# Side-chain swaps in a minibinder for a cadmium efflux system accessory protein

The target is the cadmium efflux system accessory protein from Chlorobiales, possibly a single domain of it.

Target sequence: MGKKIVIEEDEVKKWNLKMPDEMLSVVSNRFKLLSEPMRLKILRALCEHERTVQDIVNEVGASQANISKHLALMHDNGVVNRRKEGLKCYYRISDDSIIFACYLISKSVVENLQDRLSWLQKVDSDLSS

Starting minibinder: SEEEAEERRERENEEDARFLEHFLEYLERRMRYDLRWGEDEDEVRREFRKSRRRMRAFAAIFFDGDDERREEMYRAIDEREERIFDR

All structures and binding outcomes here are computed predictions, not measurements.

## Round 1

The binder variant with arginine in place of His22, tyrosine in place of Phe23 and histidine in place of Ala57 looks, as modelled, like a better binder than the starting design. On helix 1, Arg22 forms a salt bridge with target Glu48, where histidine had no steady partner. Tyr23 keeps the old ring's packing against target Asp96, Ile99 and Phe100 and adds a hydrogen bond to Asp96. His57, on helix 2, makes no lasting contact.

The new polar pairings plausibly help, but the binder also shifts position, and no single swap can take the credit. All three carry forward as the running best.

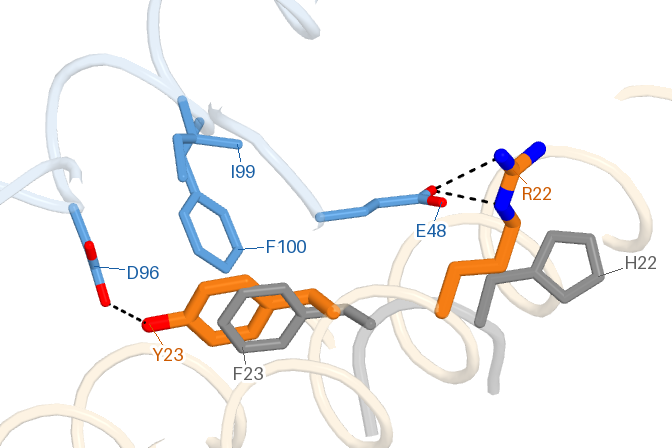
Tyrosine in place of Phe23 and arginine in place of His22 near target Glu48, Asp96, Ile99 and Phe100, with old side chains gray, new ones orange and target residues blue. Throughout, dashed lines are the polar contacts of just the one model drawn; some don't hold up in repeat predictions, and the text doesn't count them.

## Round 2

The predicted effect of tryptophan in place of Phe62 on binding, judged against the running best, is a reduction. Both rings rest on target Tyr103 and Leu104 from binder helix 2. Contacts rearrange elsewhere, and binder Arg30 loses its salt bridge to target Asp96. The larger ring may disturb the fit without finding new partners. Phe62 stays.

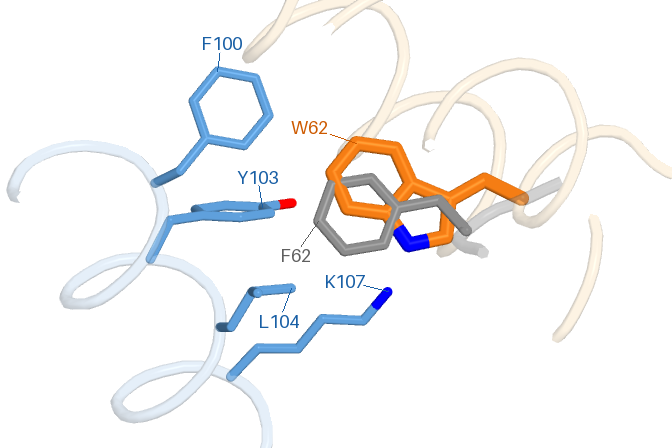
Tryptophan in place of Phe62, with target Phe100, Tyr103, Leu104 and Lys107.

## Round 3

With aspartate in place of Glu71, the predicted interface is likely equal to that of the running best. Neither side chain at this position on binder helix 3 engages the target steadily, and the charge is the same, so little change is expected. The swap is not kept.

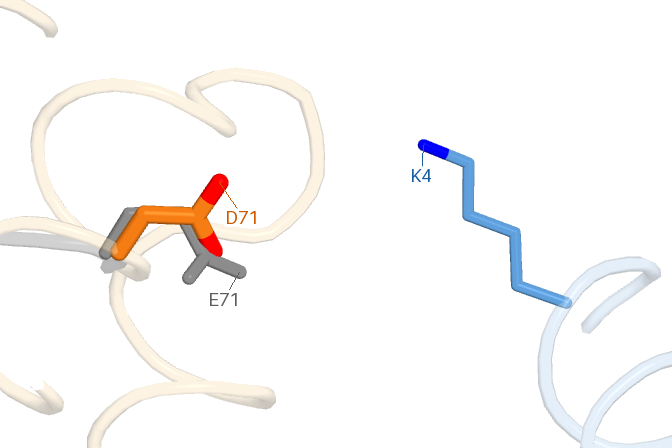
Aspartate in place of Glu71, with target Lys4.

## Round 4

Against the target, arginine in place of Glu15, glutamate in place of Arg22 and asparagine in place of Asp34 make for a far worse predicted binder. No reliable bound arrangement emerges, so only the old helix 1 contacts can be read. Binder Glu15 had a backbone hydrogen bond with target Tyr103, while Arg22 and Asp34 paired with target Glu48 and Arg92. Reversing one partnered charge and neutralizing another could explain the loss, though the swaps are not separated. All are dropped.

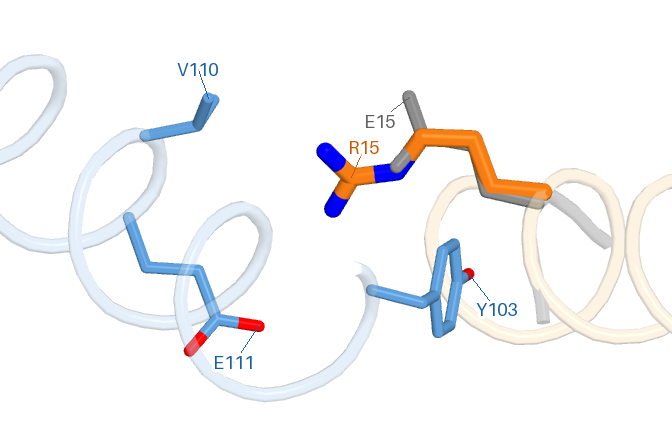
Arginine in place of Glu15, with target Tyr103, Val110 and Glu111.

## Round 5

The variant with serine in place of Glu12 and leucine in place of Phe58 looks, by prediction, like a better binder than the running best. On binder helix 1, Glu12 sat near the like charge of target Glu111. Serine removes that pairing and hydrogen-bonds with target Lys107. On helix 2, Leu58 covers target Phe100 and Leu104 as phenylalanine did, and nearby binder Arg54 gains salt bridges to target Asp95 and Asp96. Relieved repulsion, a better hydrophobic fit or both may be responsible. The pair joins the running best.

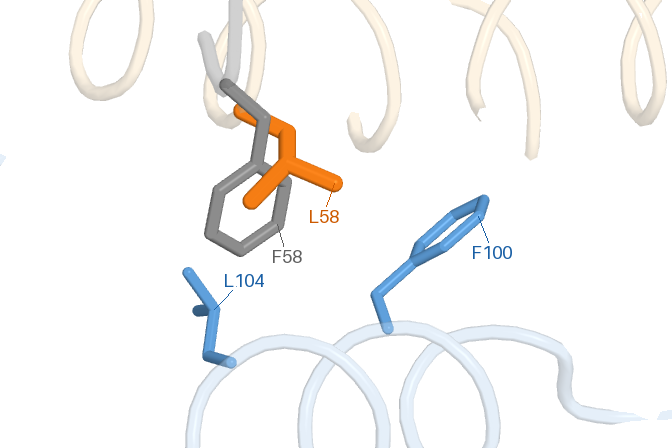
Leucine in place of Phe58, with target Phe100 and Leu104.

## Round 6

The computed effect of glutamate in place of Ser12 and aspartate in place of Phe19 on binding is a large reduction from the running best. The complex can no longer be modelled with confidence. Binder Ser12 had bonded with target Lys107, and Phe19, on helix 1, had nestled against target Ile99, Phe100 and Tyr103. Earlier designs tolerated Glu12, so suspicion falls mainly on putting a charge against that hydrophobic patch. Neither swap is kept.

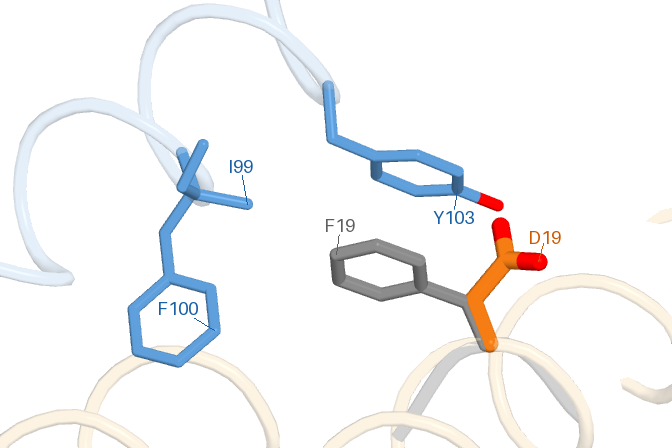
Aspartate in place of Phe19, laid onto the earlier design's pose, with target Ile99, Phe100 and Tyr103.

## Round 7

With histidine in place of Phe19 and lysine in place of Met55, the predicted interface is likely far worse than that of the running best. Again no dependable placement is found. Both original binder residues touched target Phe100, from helices 1 and 2 respectively. A polar ring and a charged chain probably cover this nonpolar surface poorly, although their shares of the loss are unknown. Both are discarded.

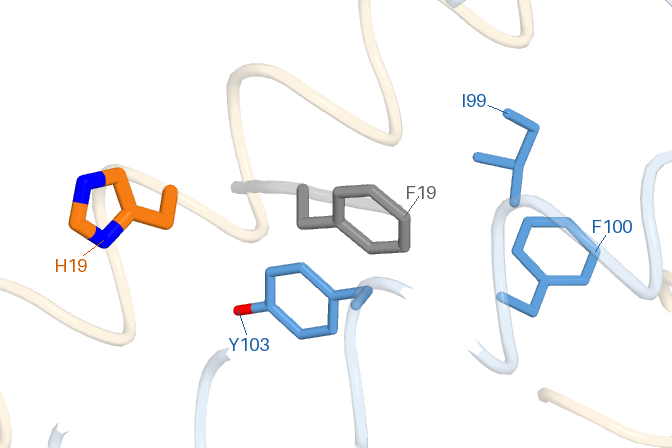
Histidine in place of Phe19, laid onto the earlier design's pose, with target Ile99, Phe100 and Tyr103.

## Round 8

Tryptophan in place of Glu15 and glutamate in place of Arg30 make for a much weaker predicted binder than the running best. Binder Trp15 lies against target Lys107 and Val110 but gives up a salt bridge to Lys107. Further along helix 1, Glu30 turns a like-charge encounter with target Arg92 into a salt bridge, yet it approaches the negative target Glu50 and loses a hydrogen bond to the target backbone at Ile93. Fixing one charge mismatch may simply create another. The pair is dropped.

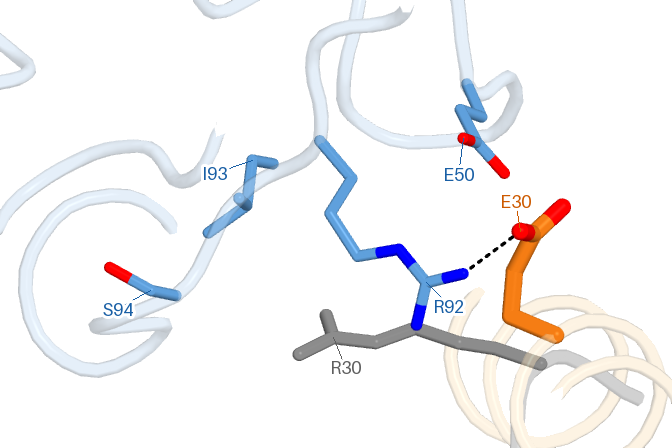
Glutamate in place of Arg30, with target Glu50, Arg92, Ile93 and Ser94.

## Round 9

The variant with alanine in place of Phe19 looks, as modelled, like a far worse binder than the running best. The methyl group still reaches target Tyr103, but no longer Ile99 or Phe100. This lone swap adds no charge or polarity, which suggests that the ring's coverage of the patch matters in itself. Binder Phe19 stays.

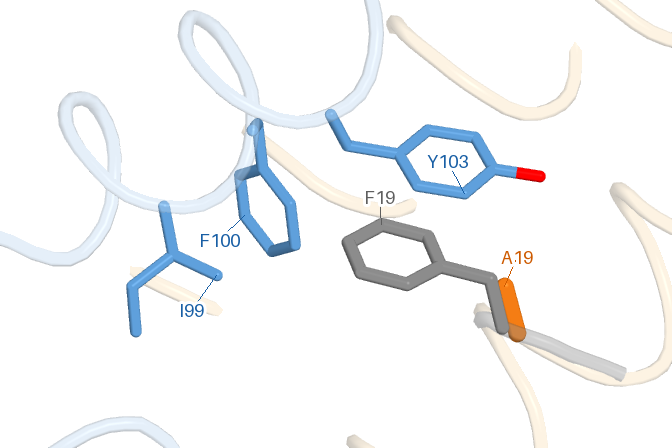
Alanine in place of Phe19, with target Ile99, Phe100 and Tyr103.

## Round 10

The expected effect of histidine in place of Tyr23 on binding, judged against the running best, is an improvement. Both binder rings hydrogen-bond to target Asp96 and lean on Asp96 and Phe100. Elsewhere, binder Tyr33 gains packing against target Glu85, while binder Arg30 loses its bond to the target backbone. A smaller polar ring may better suit this border between acidic and hydrophobic surface, but the contacts do not settle why. His23 enters the running best.

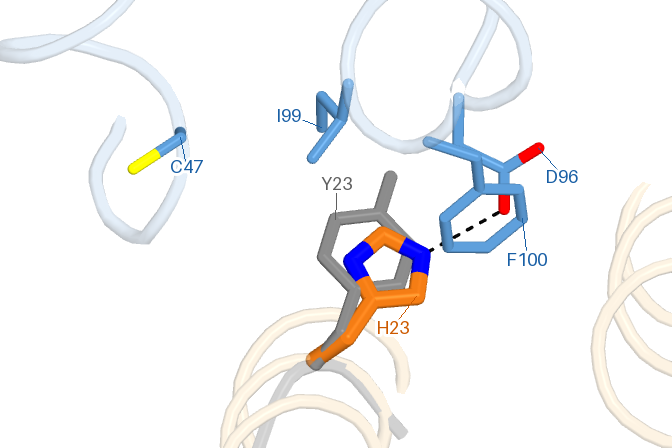
Histidine in place of Tyr23, with target Cys47, Asp96, Ile99 and Phe100.

## Round 11

With glutamate in place of Ser12 and tyrosine in place of Phe19, the modelled interface is likely far worse than that of the running best. Binder Glu12 forfeits the hydrogen bonds with target Lys107 and again sits near target Glu111. Tyr19 holds target Phe100 and Tyr103 but loses its packing on Ile99, and the binder moves. Charge repulsion and the extra hydroxyl could both contribute. Neither swap is kept.

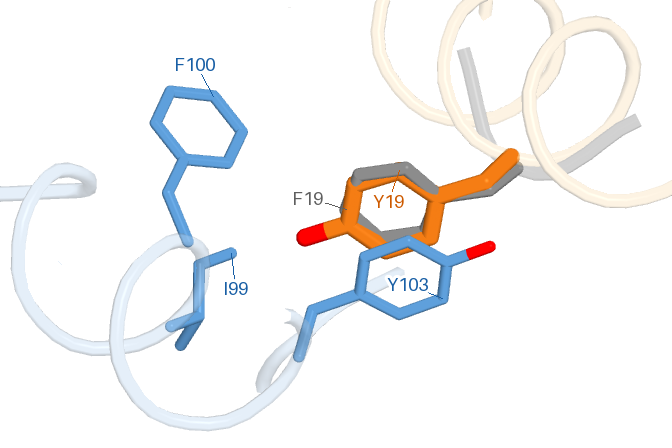
Tyrosine in place of Phe19, with target Ile99, Phe100 and Tyr103.

## Round 12

Against the target, asparagine in place of Arg54 makes for a worse predicted binder. From binder helix 2, arginine formed salt bridges with target Asp95 and Asp96 and lay along Ser97 and Phe100. Asparagine manages only a hydrogen bond to Asp96 and the Phe100 contact. These adjacent acids appear to favor a long, positive partner, and Arg54 stays.

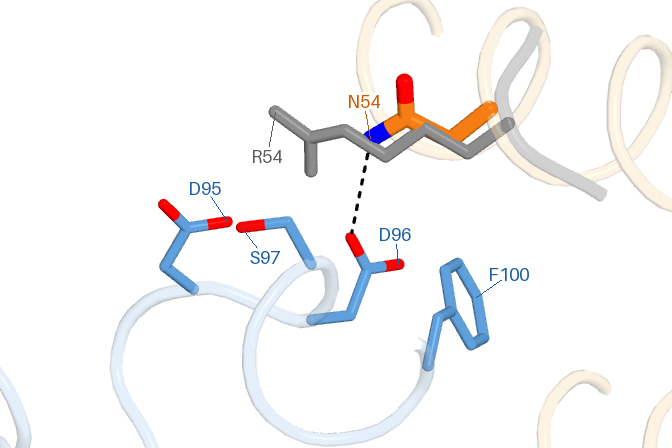
Asparagine in place of Arg54, with target Asp95, Asp96, Ser97 and Phe100.

## Round 13

The variant with lysine in place of Arg8, tyrosine in place of Phe19 and isoleucine in place of Asp34 looks, by prediction, like a far worse binder than the running best. On binder helix 1, Lys8 preserves the salt bridge to target Asp115, whereas Ile34 abandons the one to target Arg92. Tyr19 hydrogen-bonds to the backbone of target Ile99 but no longer packs against that residue. Both Tyr19 variants fare badly, which casts doubt on the hydroxyl without isolating it. All three swaps are dropped.

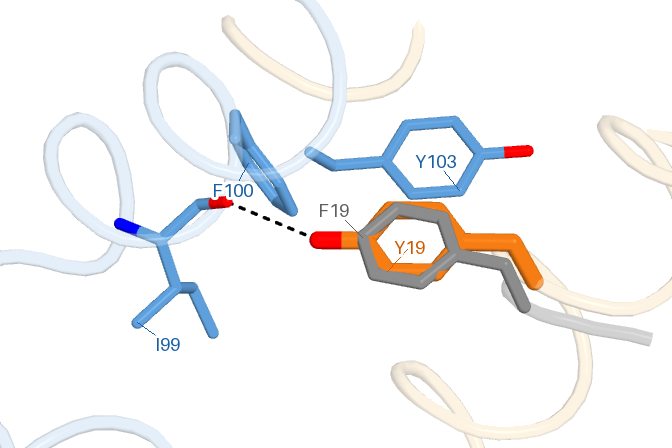
Tyrosine in place of Phe19, with target Ile99, Phe100 and Tyr103.

## Round 14

The predicted effect of phenylalanine in place of Leu27, tryptophan in place of Arg30 and histidine in place of Tyr33 on binding is a reduction from the running best. Binder position 27 only grazes target Asp96 either way. Trp30 removes a like-charge pairing and rests on target Arg92 and Ser94. Tyr33 bonded to and packed against both Arg83 and Glu85 on a target strand, while the shorter histidine reaches only Arg83. That lost reach may outweigh any gain, and none of these helix 1 swaps is kept.

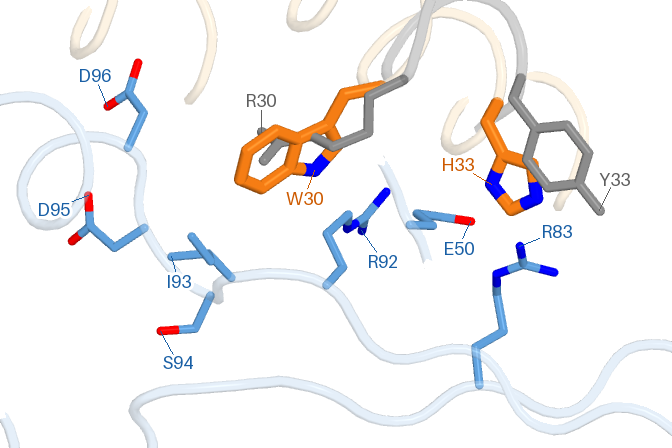
Tryptophan in place of Arg30 and histidine in place of Tyr33, with target residues including Glu50, Arg83, Arg92, Ser94 and Asp96.

## Round 15

With glutamate in place of Tyr26 and methionine in place of Phe62, the computed interface is likely far worse than that of the running best. Binder position 26 still meets the target loop at Glu48 and His49, and position 62 still meets target Tyr103 and Leu104. However, binder Arg22 and Arg29 each lose a contact with target Glu48. An added acid may unsettle this acidic loop, and methionine may cover its patch less well than a ring. Both are discarded.

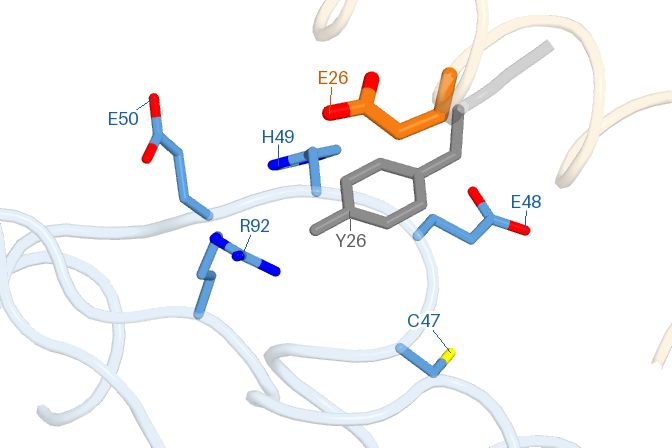
Glutamate in place of Tyr26, with target Cys47, Glu48, His49, Glu50 and Arg92.

## Round 16

Lysine in place of Arg8 and proline in place of His57 make for an essentially unchanged predicted binder. Binder Lys8 keeps the salt bridge to target Asp115, so it is an unlikely cause of the loss in round 13. Pro57 gives up contact with target Val12 at no evident cost, although proline generally strains a helix. The running best stays as it is.

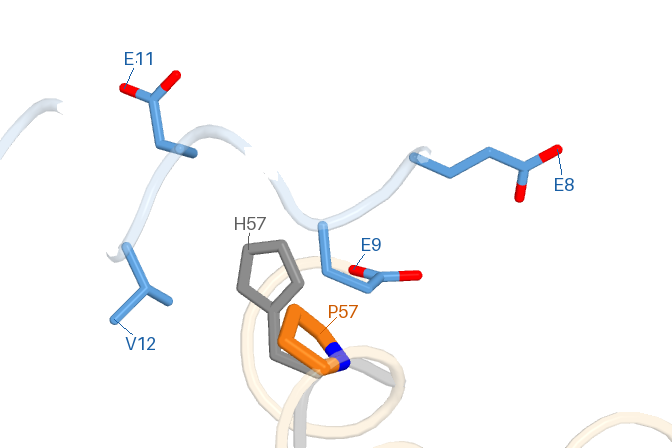
Proline in place of His57, with target Glu8, Glu9, Glu11 and Val12.

## Round 17

The variant with aspartate in place of Glu15, valine in place of Arg53 and glutamate in place of Leu58 looks, as modelled, like a worse binder than the running best. Binder Asp15 gains a backbone hydrogen bond with target Tyr103, and position 53 has no steady partner before or after. Glu58 still touches target Phe100 but loses Leu104, and binder Arg8 loses its salt bridge to target Asp115. A charge on the hydrophobic patch is a plausible cause, though not an isolated one. None of the swaps is kept.

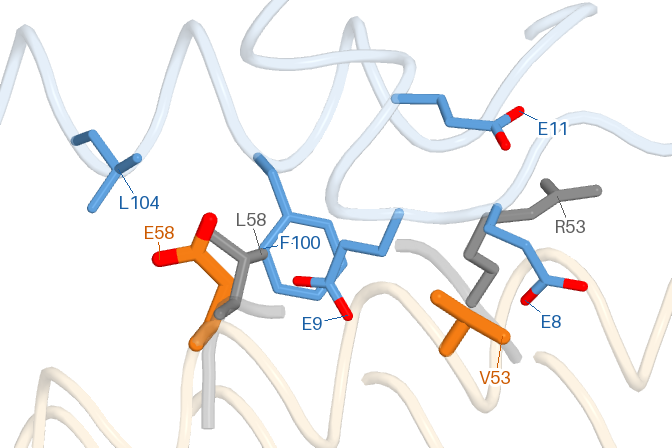
Glutamate in place of Leu58 and valine in place of Arg53, with target Glu8, Glu9, Glu11, Phe100 and Leu104.

## The best design

The overall best comes from round 10 and carries Ser12, Arg22, His23, His57 and Leu58. It is predicted to bind far better than the starting design, with a confidently modelled interface.

Final sequence: SEEEAEERRERSNEEDARFLERHLEYLERRMRYDLRWGEDEDEVRREFRKSRRRMRHLAAIFFDGDDERREEMYRAIDEREERIFDR

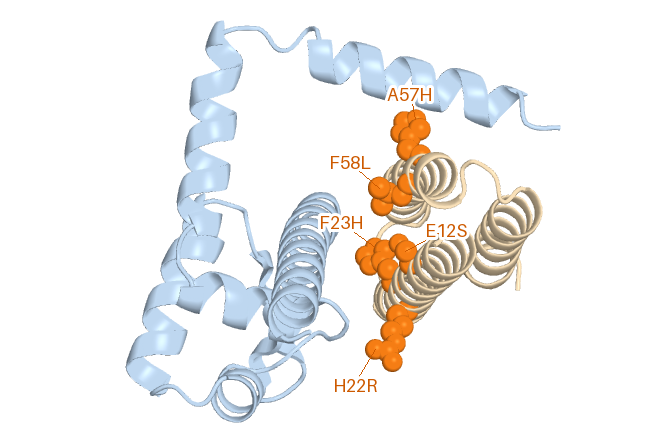
The whole final complex, with the target pale blue, the binder pale orange and side chains that differ from the start as orange spheres.

## What this target wants from a binder

The predictions favor hydrophobic cover for target Ile99, Phe100, Tyr103 and Leu104, supplied by binder Phe19, Met55, Leu58 and Phe62. Phe19 appears most important, since every variant replacing it fares far worse, including alanine alone. At binder position 62, phenylalanine is preferred to the bulkier tryptophan.

Around that core, the predictions favor matched polar partners, most clearly binder His23 at target Asp96 and Arg54 across target Asp95 and Asp96. Combined swaps give less direct support to binder Ser12 at target Lys107, Arg22 and Tyr26 at the target's Glu48 loop, Tyr33 across target Arg83 and Glu85, and Asp34 at target Arg92. Either arginine or lysine at binder position 8 seems to serve target Asp115.

The predictions argue against shrinking Phe19, placing polar or charged groups on the hydrophobic core, and bringing acids near target Glu48, Glu50 or Glu111. An added contact is not enough by itself, as several variants gain a hydrogen bond or salt bridge and are still predicted to bind worse.